Student: The target is SH3 domain-binding glutamic acid-rich-like protein from Flustrina.

Target sequence: MGIRIFITSVSANSAVKKCQQLIVDVLTAKSIPFELVDISAPENEELKMFMREKAKPKEGQVNPMPPQIFSDDEYLGDYQAFDEAVEDNCLDVFLQLASATKTSEATVTLGVSF

Starting nanobody: QVQLVESGGGSVQAGGSLRLSCAASGNILYIFIMGWFRQGPGKEREGVASIIRNSGSTYYTDSVKGRFTISQDNAKNTIYLQMNSLKPEDTAMYFCAGGRLFLDGPLDESDYDYWGRGTQVTVSS

This is the structural model for those sequences.
């Protein structure tokens, strides 16, 4: 239970690779625990299909591409959404984490909306 | 500032077993993949097995699947390679390696920034 980052270990797209590393680096620097899910690993075929069902593909793409960010089974967003949350200093809200400045109650609707 | 130290190499007869260890120390906070590579006589270095520390996902080259097992003890910052049913073709210098996250592949040496000195494994027929 917690933050899951869906990644790929095989990609010709250097932007995908860079974005994956940047997410991991930020979460590590902020001491936010997370799990990596490699969709190209054979044991993760069901999780790959789950990601494709729940995540939103970018314009012009048939399937969503890694990285994709989840809290358990809830889709939070892609790299752009993550980066905007960092820029706006609201990463903890974006990730649906409890904080000293946030109530623990009734956050489900806020986490989905923005 | 990252140091990787291998141990457990040696000589065994074909069919035997060895267990390699690699202890990581220094500034390892950003090391998310660790693995084993090997270089046999007259051959290029090749990936053998690797592991993602945050999820435990493991990867193996085809020639060792079912015989070798990579594992980790994150409390000790150590990975292991259990090598069973050893064959003469497994004879090689085995290197421990660490990297931030794979860009080209979990067994592609270009994704590994830190390397140990290696430990020799020799399998007699």
């Amino acid at each position: 239970m917690g933050i899951r980052i869906f990644i790929t270990s095989v990609s010709a797209n250097s932007a995908v690779k860079k974005c994956q590393q940047l997410i991991v680096d930020v979460l590590t620097a902020k001491s936010i625990p997370f799990e990596l899910v490699d969709i190209s690993a054979p044991e993760n075929e069901e999780l790959k299909m789950f990601m494709r069902e729940k995540a939103k593909p970018k314009e012009g793409q048939v399937n969503p591409m890694p990285p994709q960010i989840f809290s358990d089974d809830e889709y939070l967003g892609d790299y752009q959404a993550f980066d905007e949350a960092v820029e706006d200093n609201c990463l903890d809200v974006f990730l649906q984490l409890a904080s000293a400045t946030k109530t623990s109650e009734a956050t489900v609707t806020l986490g989905v909306s923005f | 500032q990252v140091q990787l130290v291998e141990s457990g190499g040696g000589s065994v007869q074909a069919g035997g077993s060895l267990r390699l260890s690699c202890a990581a120390s220094g500034n390892i906070l950003y090391i998310f993949i660790m693995g084993w590579f090997r270089q046999g006589p007259g051959k290029e270095r090749e990936g053998v097995a690797s592991i993602i520390r945050n999820s435990g996902s493991t990867y193996y080259t085809d020639s060792v699947k079912g015989r070798f097992t990579i594992s980790q003890d994150n409390a000790k910052n150590t990975i292991y390679l259990q090598m069973n049913s050893l064959k003469p073709e497994d004879t090689a210098m085995y290197f421990c390696a660490g990297g931030r996250l794979f860009l080209d592949g979990p067994l592609d040496e270009s994704d590994y920034d830190y390397w140990g000195r290696g430990t020799q494994v020799t399998v007699s027929s």

All structures and binding effects here are computational predictions, not experimental measurements.

The nanobody's N54, in CDR2, hydrogen-bonds to the backbone of target F34 and rests against L36. What does N54->S do?

Tutor: Predicted affinity falls sharply, and the mutant has no reliable binding pose. Serine may be too short to make the same contacts in this arrangement.

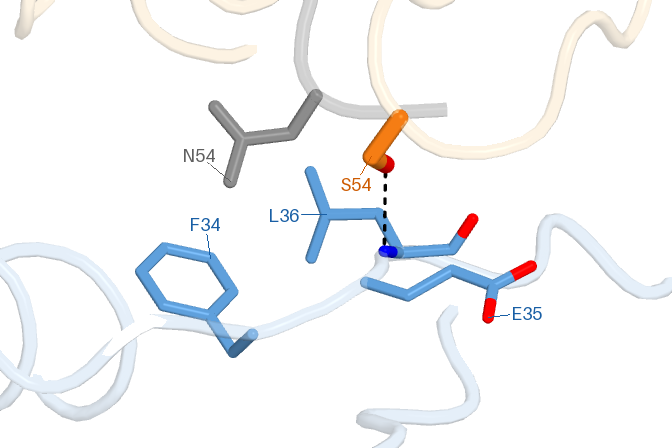
N54->S beside target F34, E35 and L36, with the old side chain gray, the new one orange and target residues blue. Here and below, any dashes link polar atoms that lie close in one sampled model; only those that persist from model to model count as bonds in the text.

Student: I52, also in CDR2, leans on target L36. What about I52->L?

Tutor: It is predicted to improve binding and becomes the baseline. Leucine keeps the contact, while binder N54 gains a backbone-to-backbone hydrogen bond with target L36. Moving the side-chain branch outward may let the two backbones settle closer.

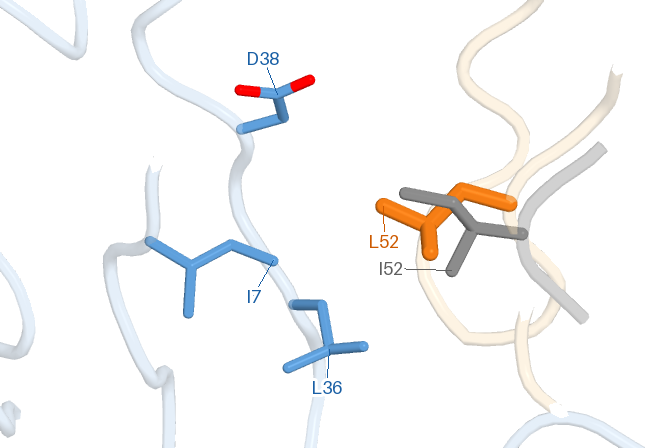
I52->L near target I7, L36 and D38.

Student: How about R53->G, N54->D and F102->M together? N54 bonds to target F34 and L36, while R53 and CDR3's F102 have no steady partner in this baseline.

Tutor: The combination is predicted to be strongly deleterious, with no dependable pose. Aspartate lacks asparagine's side-chain hydrogen-bond donor, and glycine may loosen CDR2, but the effects cannot be separated.

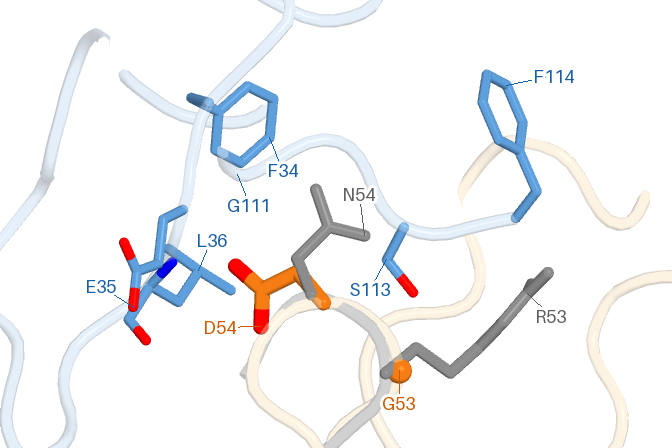
N54->D and R53->G overlaid on the baseline pose, near target F34, E35, L36 and F114.

Student: Y30 in CDR1 lies against target D25 and T28, and Y59 in CDR2 hydrogen-bonds to target D38. What happens with Y30->W and Y59->D, plus F102->L?

Tutor: They are predicted to destabilize the complex greatly, leaving its geometry uncertain. One plausible contributor is repulsion between the new aspartate and target D38.

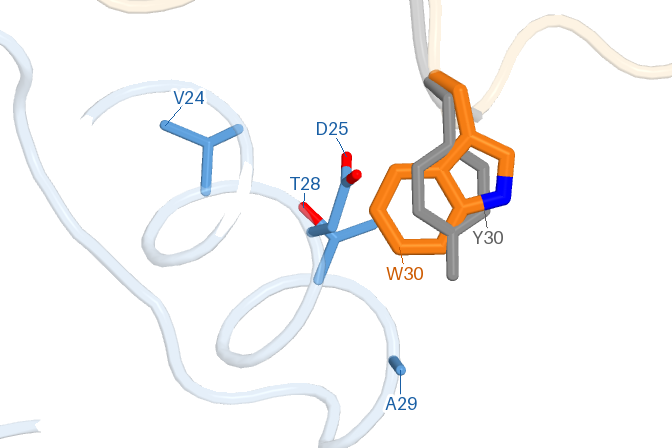
Y30->W overlaid on the baseline pose, beside target V24, D25, T28 and A29.

Student: L101 in CDR3 touches target I7 and Q20, and its backbone bonds to Q21. What if L101->F comes with Y30->T and F102->Y?

Tutor: Predicted affinity drops steeply, and no convincing pose emerges. Phenylalanine may crowd the space leucine fills, though either accompanying mutation could also be responsible.

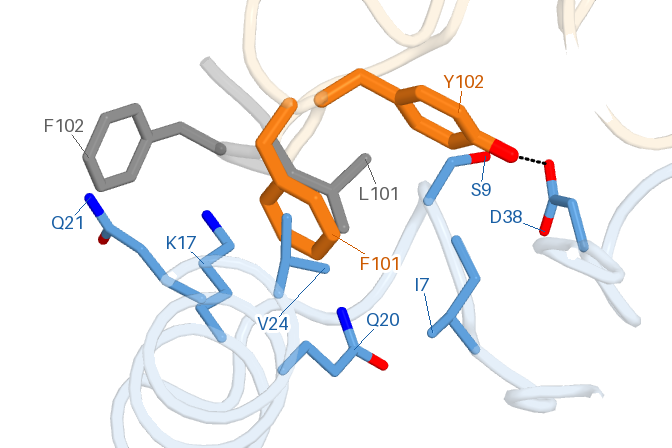
L101->F and F102->Y among target I7, S9, Q20 and Q21.

Student: L103 in CDR3 rests on target K17. How does L103->D fare with Y30->F, at the position facing target D25 and T28?

Tutor: The pair is predicted to impair binding severely, and the nanobody cannot be placed with confidence. It loses both a hydroxyl and a hydrophobic side chain, and this mutant cannot tell us which matters.

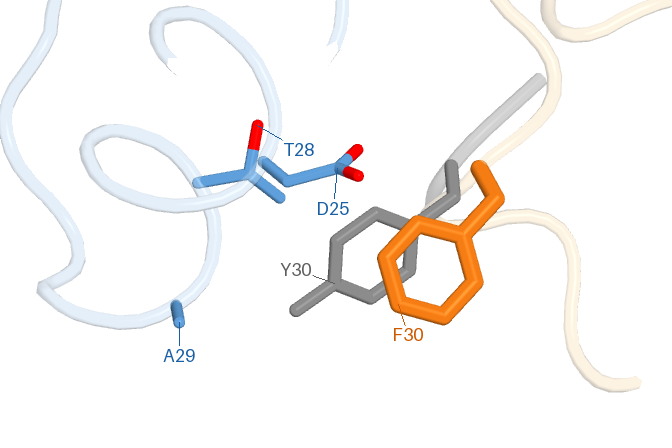
Y30->F overlaid on the baseline pose, next to target D25, T28 and A29.

Student: And L103->D alone, replacing just the leucine against target K17?

Tutor: That is also predicted to be strongly deleterious, again without a trustworthy pose. An opposite charge near a lysine is no guarantee of a gain. Here, the lost nonpolar contact may matter, or the new acid may sit poorly beside the binder's own D104.

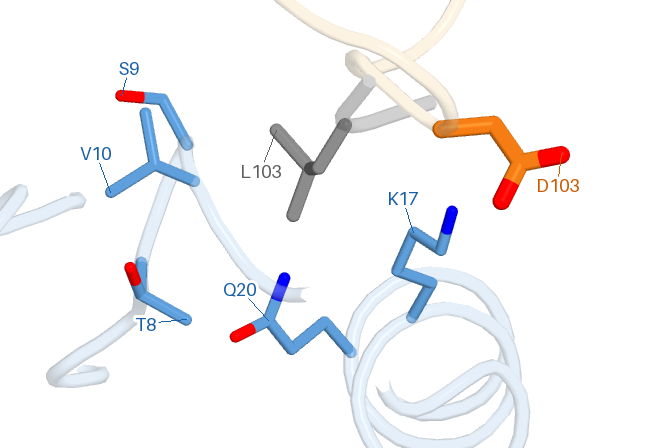
L103->D near target S9, K17 and Q20.

Student: F32 in CDR1 contacts target V24 and F34. R100 in CDR3 touches target Q21 and forms a salt bridge with D25. What do F32->S and R100->K do?

Tutor: Predicted affinity falls a long way, with no well-defined complex. Serine gives up a large hydrophobic surface, and lysine keeps the charge but changes its reach and geometry. Either could contribute.

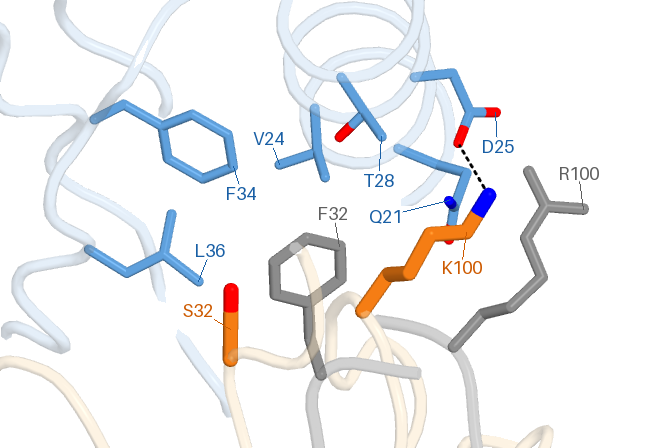
F32->S and R100->K with target Q21, V24, D25 and F34.

Student: What about Y30->L by itself, replacing the ring against target D25 and T28?

Tutor: It is predicted to impair binding, though less severely. Leucine reaches only T28. Binder L29 also loses its contact with that threonine, and binder D104 loses its salt bridge to target K17, suggesting that the tyrosine helps seat the nanobody as a whole.

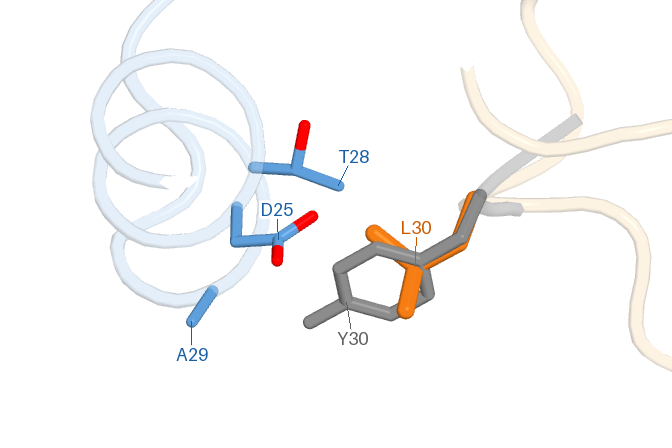
Y30->L beside target D25, T28 and A29.

Student: Consider R53->P, N54->T and Y59->F, all in CDR2. R53 has no steady contact, N54 bonds to target F34 and L36, and Y59 to target D38.

Tutor: This mutant is predicted to destabilize the complex markedly, and its pose is unresolved. Phenylalanine lacks the hydroxyl for bonding to D38, while proline and threonine may reshape the loop. No single cause is isolated.

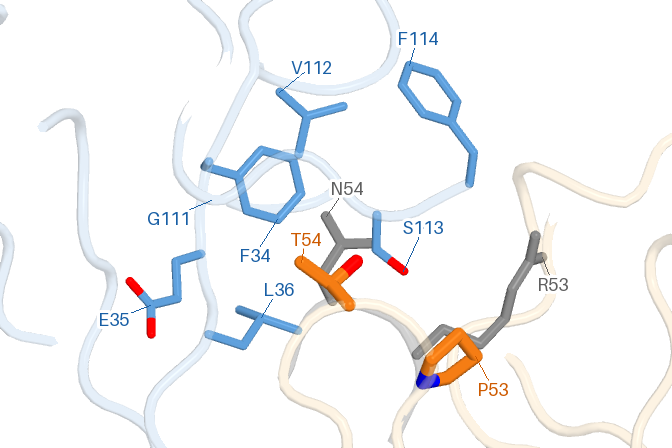
N54->T and R53->P overlaid on the baseline pose, near target F34, E35, L36 and F114.

Student: S55 in CDR2 touches target L36 and bonds to its backbone. L103 rests on target K17, with which D104 forms a salt bridge. What about S55->G, L103->D and D104->N?

Tutor: Predicted affinity rises, and all three join I52->L in the baseline. D103 now lies against target K17, making a salt bridge and a backbone hydrogen bond, while N104 has no steady partner and G55 only grazes target L36. Binder F32 gains contact with target T28, and binder L101 loses its bond to target Q21.

L103->D alone is predicted to be deleterious, so context matters. Neutralizing position 104 may let the charge move over without leaving two acids side by side, although S55->G could contribute too.

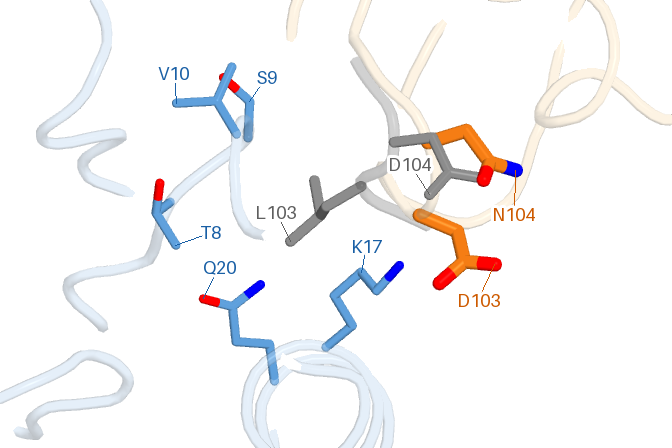
L103->D and D104->N near target S9, K17 and Q20.

Student: Binder F32 now touches target V24, T28 and F34. What does F32->I do?

Tutor: It is predicted to be roughly neutral, so the baseline keeps phenylalanine. Isoleucine retains only V24, but binder L101 regains its bond to target Q21 and binder F102 meets target I7. Those gains may offset the smaller side chain.

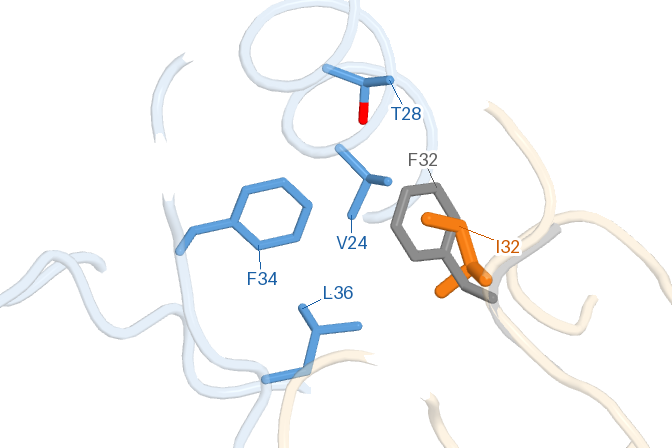
F32->I among target V24, T28, F34 and L36.

Student: L29 in CDR1 touches target T28, and S57 in CDR2 hydrogen-bonds to target E43 and N44. How do L29->I and S57->G fare?

Tutor: Together they are predicted to be beneficial, and both enter the baseline. I29 keeps T28 and adds target V112. More of the target's C-terminal tail is engaged, with binder I28 against S113, and binder I31 and M34 against F114.

G57 only brushes target A41, E43 and N44. Binder Y30 and L52 lose their packing against target D25 and L36 respectively, and binder N54 loses its bond to target F34. The tail contacts may outweigh these losses, but neither mutation can take sole credit.

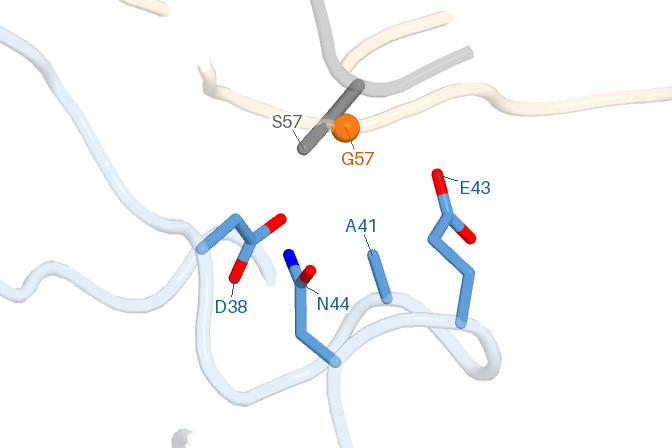
S57->G near target D38, A41, E43 and N44.

Student: I33 in CDR1 makes only glancing contact with target F114. What about I33->Y?

Tutor: Predicted affinity falls sharply. Tyrosine skims target I7, S9, D38 and F114. Binder L52 regains target L36, and binder L101 shifts from target I7 to Q21 and V24. Meanwhile, binder I28 and N74 lose their packing against target S113 and F114. The larger ring probably shifts the interface at the tail's expense.

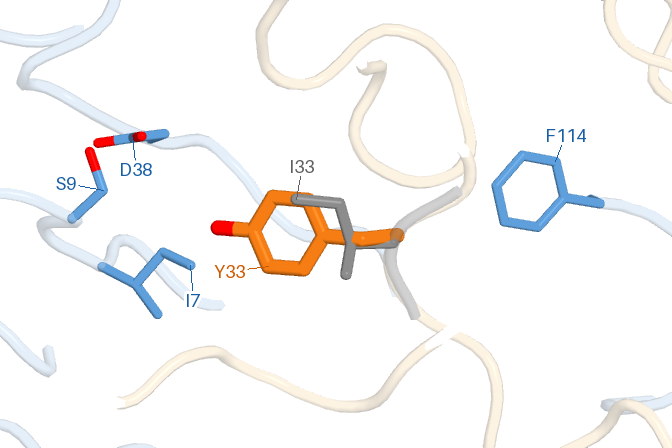
I33->Y with target I7, S9, D38 and F114.

Student: Binder N54 now just grazes target F34 and E35, as G57 does target A41, E43 and N44. What happens with N54->S and G57->N?

Tutor: They are predicted to impair binding greatly, despite new hydrogen bonds. S54 bonds to the backbones of target F34 and L36, and N57 to target E43, N44 and the D38 backbone. Binder L52 regains target L36, and binder D103 recovers a salt bridge to target K17.

However, binder I28, I29 and I31 lose their contacts with target S113, V112 and F114. Added polar bonds, which compete with water, apparently do not make up for that packing.

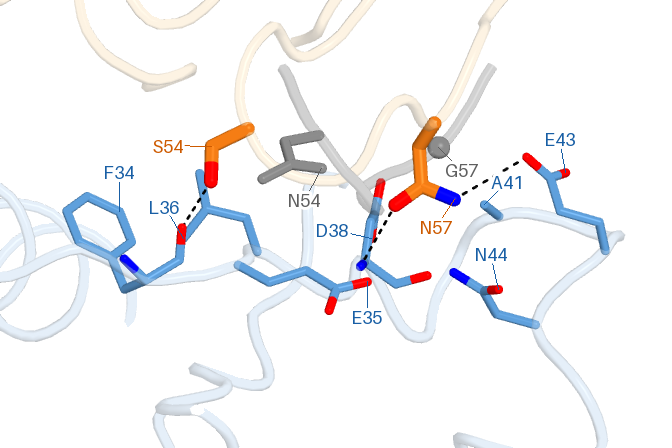
G57->N and N54->S beside target F34, L36, D38, E43 and N44.

Student: Binder L52 lightly touches target I7, D38 and F114, while Y59 rests against D38 and hydrogen-bonds to it. What do L52->F and Y59->S do?

Tutor: The pair is predicted to be highly deleterious, with no credible pose. Phenylalanine may be too bulky at 52, and serine is probably too short to replace tyrosine at 59, but neither is examined alone.

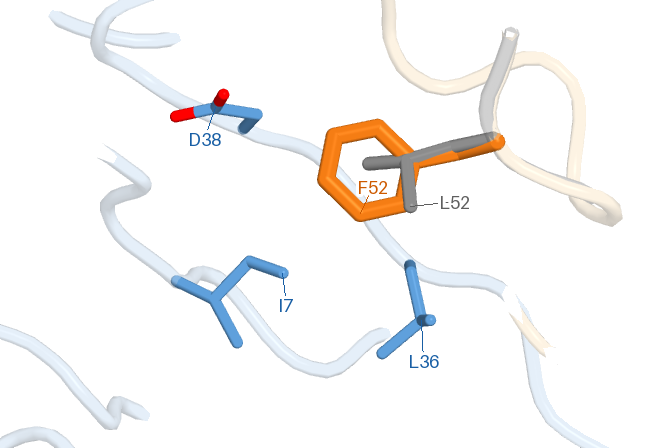
L52->F overlaid on the baseline pose, near target I7, L36 and D38.

Student: Which design comes out best overall?

Tutor: The baseline carrying L29->I, I52->L, S55->G, S57->G, L103->D and D104->N. Its predicted affinity is far above the starting nanobody's, and its interface is modelled with confidence.

Final sequence: QVQLVESGGGSVQAGGSLRLSCAASGNIIYIFIMGWFRQGPGKEREGVASILRNGGGTYYTDSVKGRFTISQDNAKNTIYLQMNSLKPEDTAMYFCAGGRLFDNGPLDESDYDYWGRGTQVTVSS

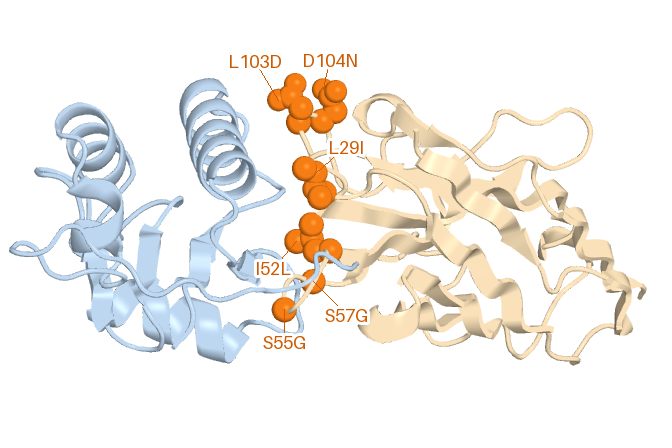
The whole final complex, with the target pale blue, the binder pale orange and side chains that differ from the start as orange spheres.

Student: So what does this target want from a binder?

Tutor: The predictions favor broad, largely hydrophobic packing. In CDR1, I29 and Y30 cover target T28, and F32 spans target V24, T28, F34 and L36. Tyrosine is preferred to leucine at 30, while 32 tolerates isoleucine. In CDR3, L101 meets target I7 and Q20, F102 lies along target I7 to S9, and P106 touches S9.

They also favor holding the target's tail. Binder I28 and I29 meet S113 and V112, while binder I31, M34, I51, R53 and framework N74, N77 and I79 surround F114.

For polar contacts, they favor binder Y59 and the G56 backbone bonding to target D38, binder T58 bonding to target E43, and binder D103 facing target K17 with a neutral neighbor at 104. The preferred CDR2 has leucine at 52 and glycines at 55 and 57, though neither glycine is assessed alone.

The predictions argue against tyrosine at 33, adjacent acids at 103 and 104, and trading tail packing for extra hydrogen bonds. Every mutant replacing N54 or Y59, or putting phenylalanine at 52 or 101, also has much lower predicted affinity, although most of that evidence comes from combined mutations.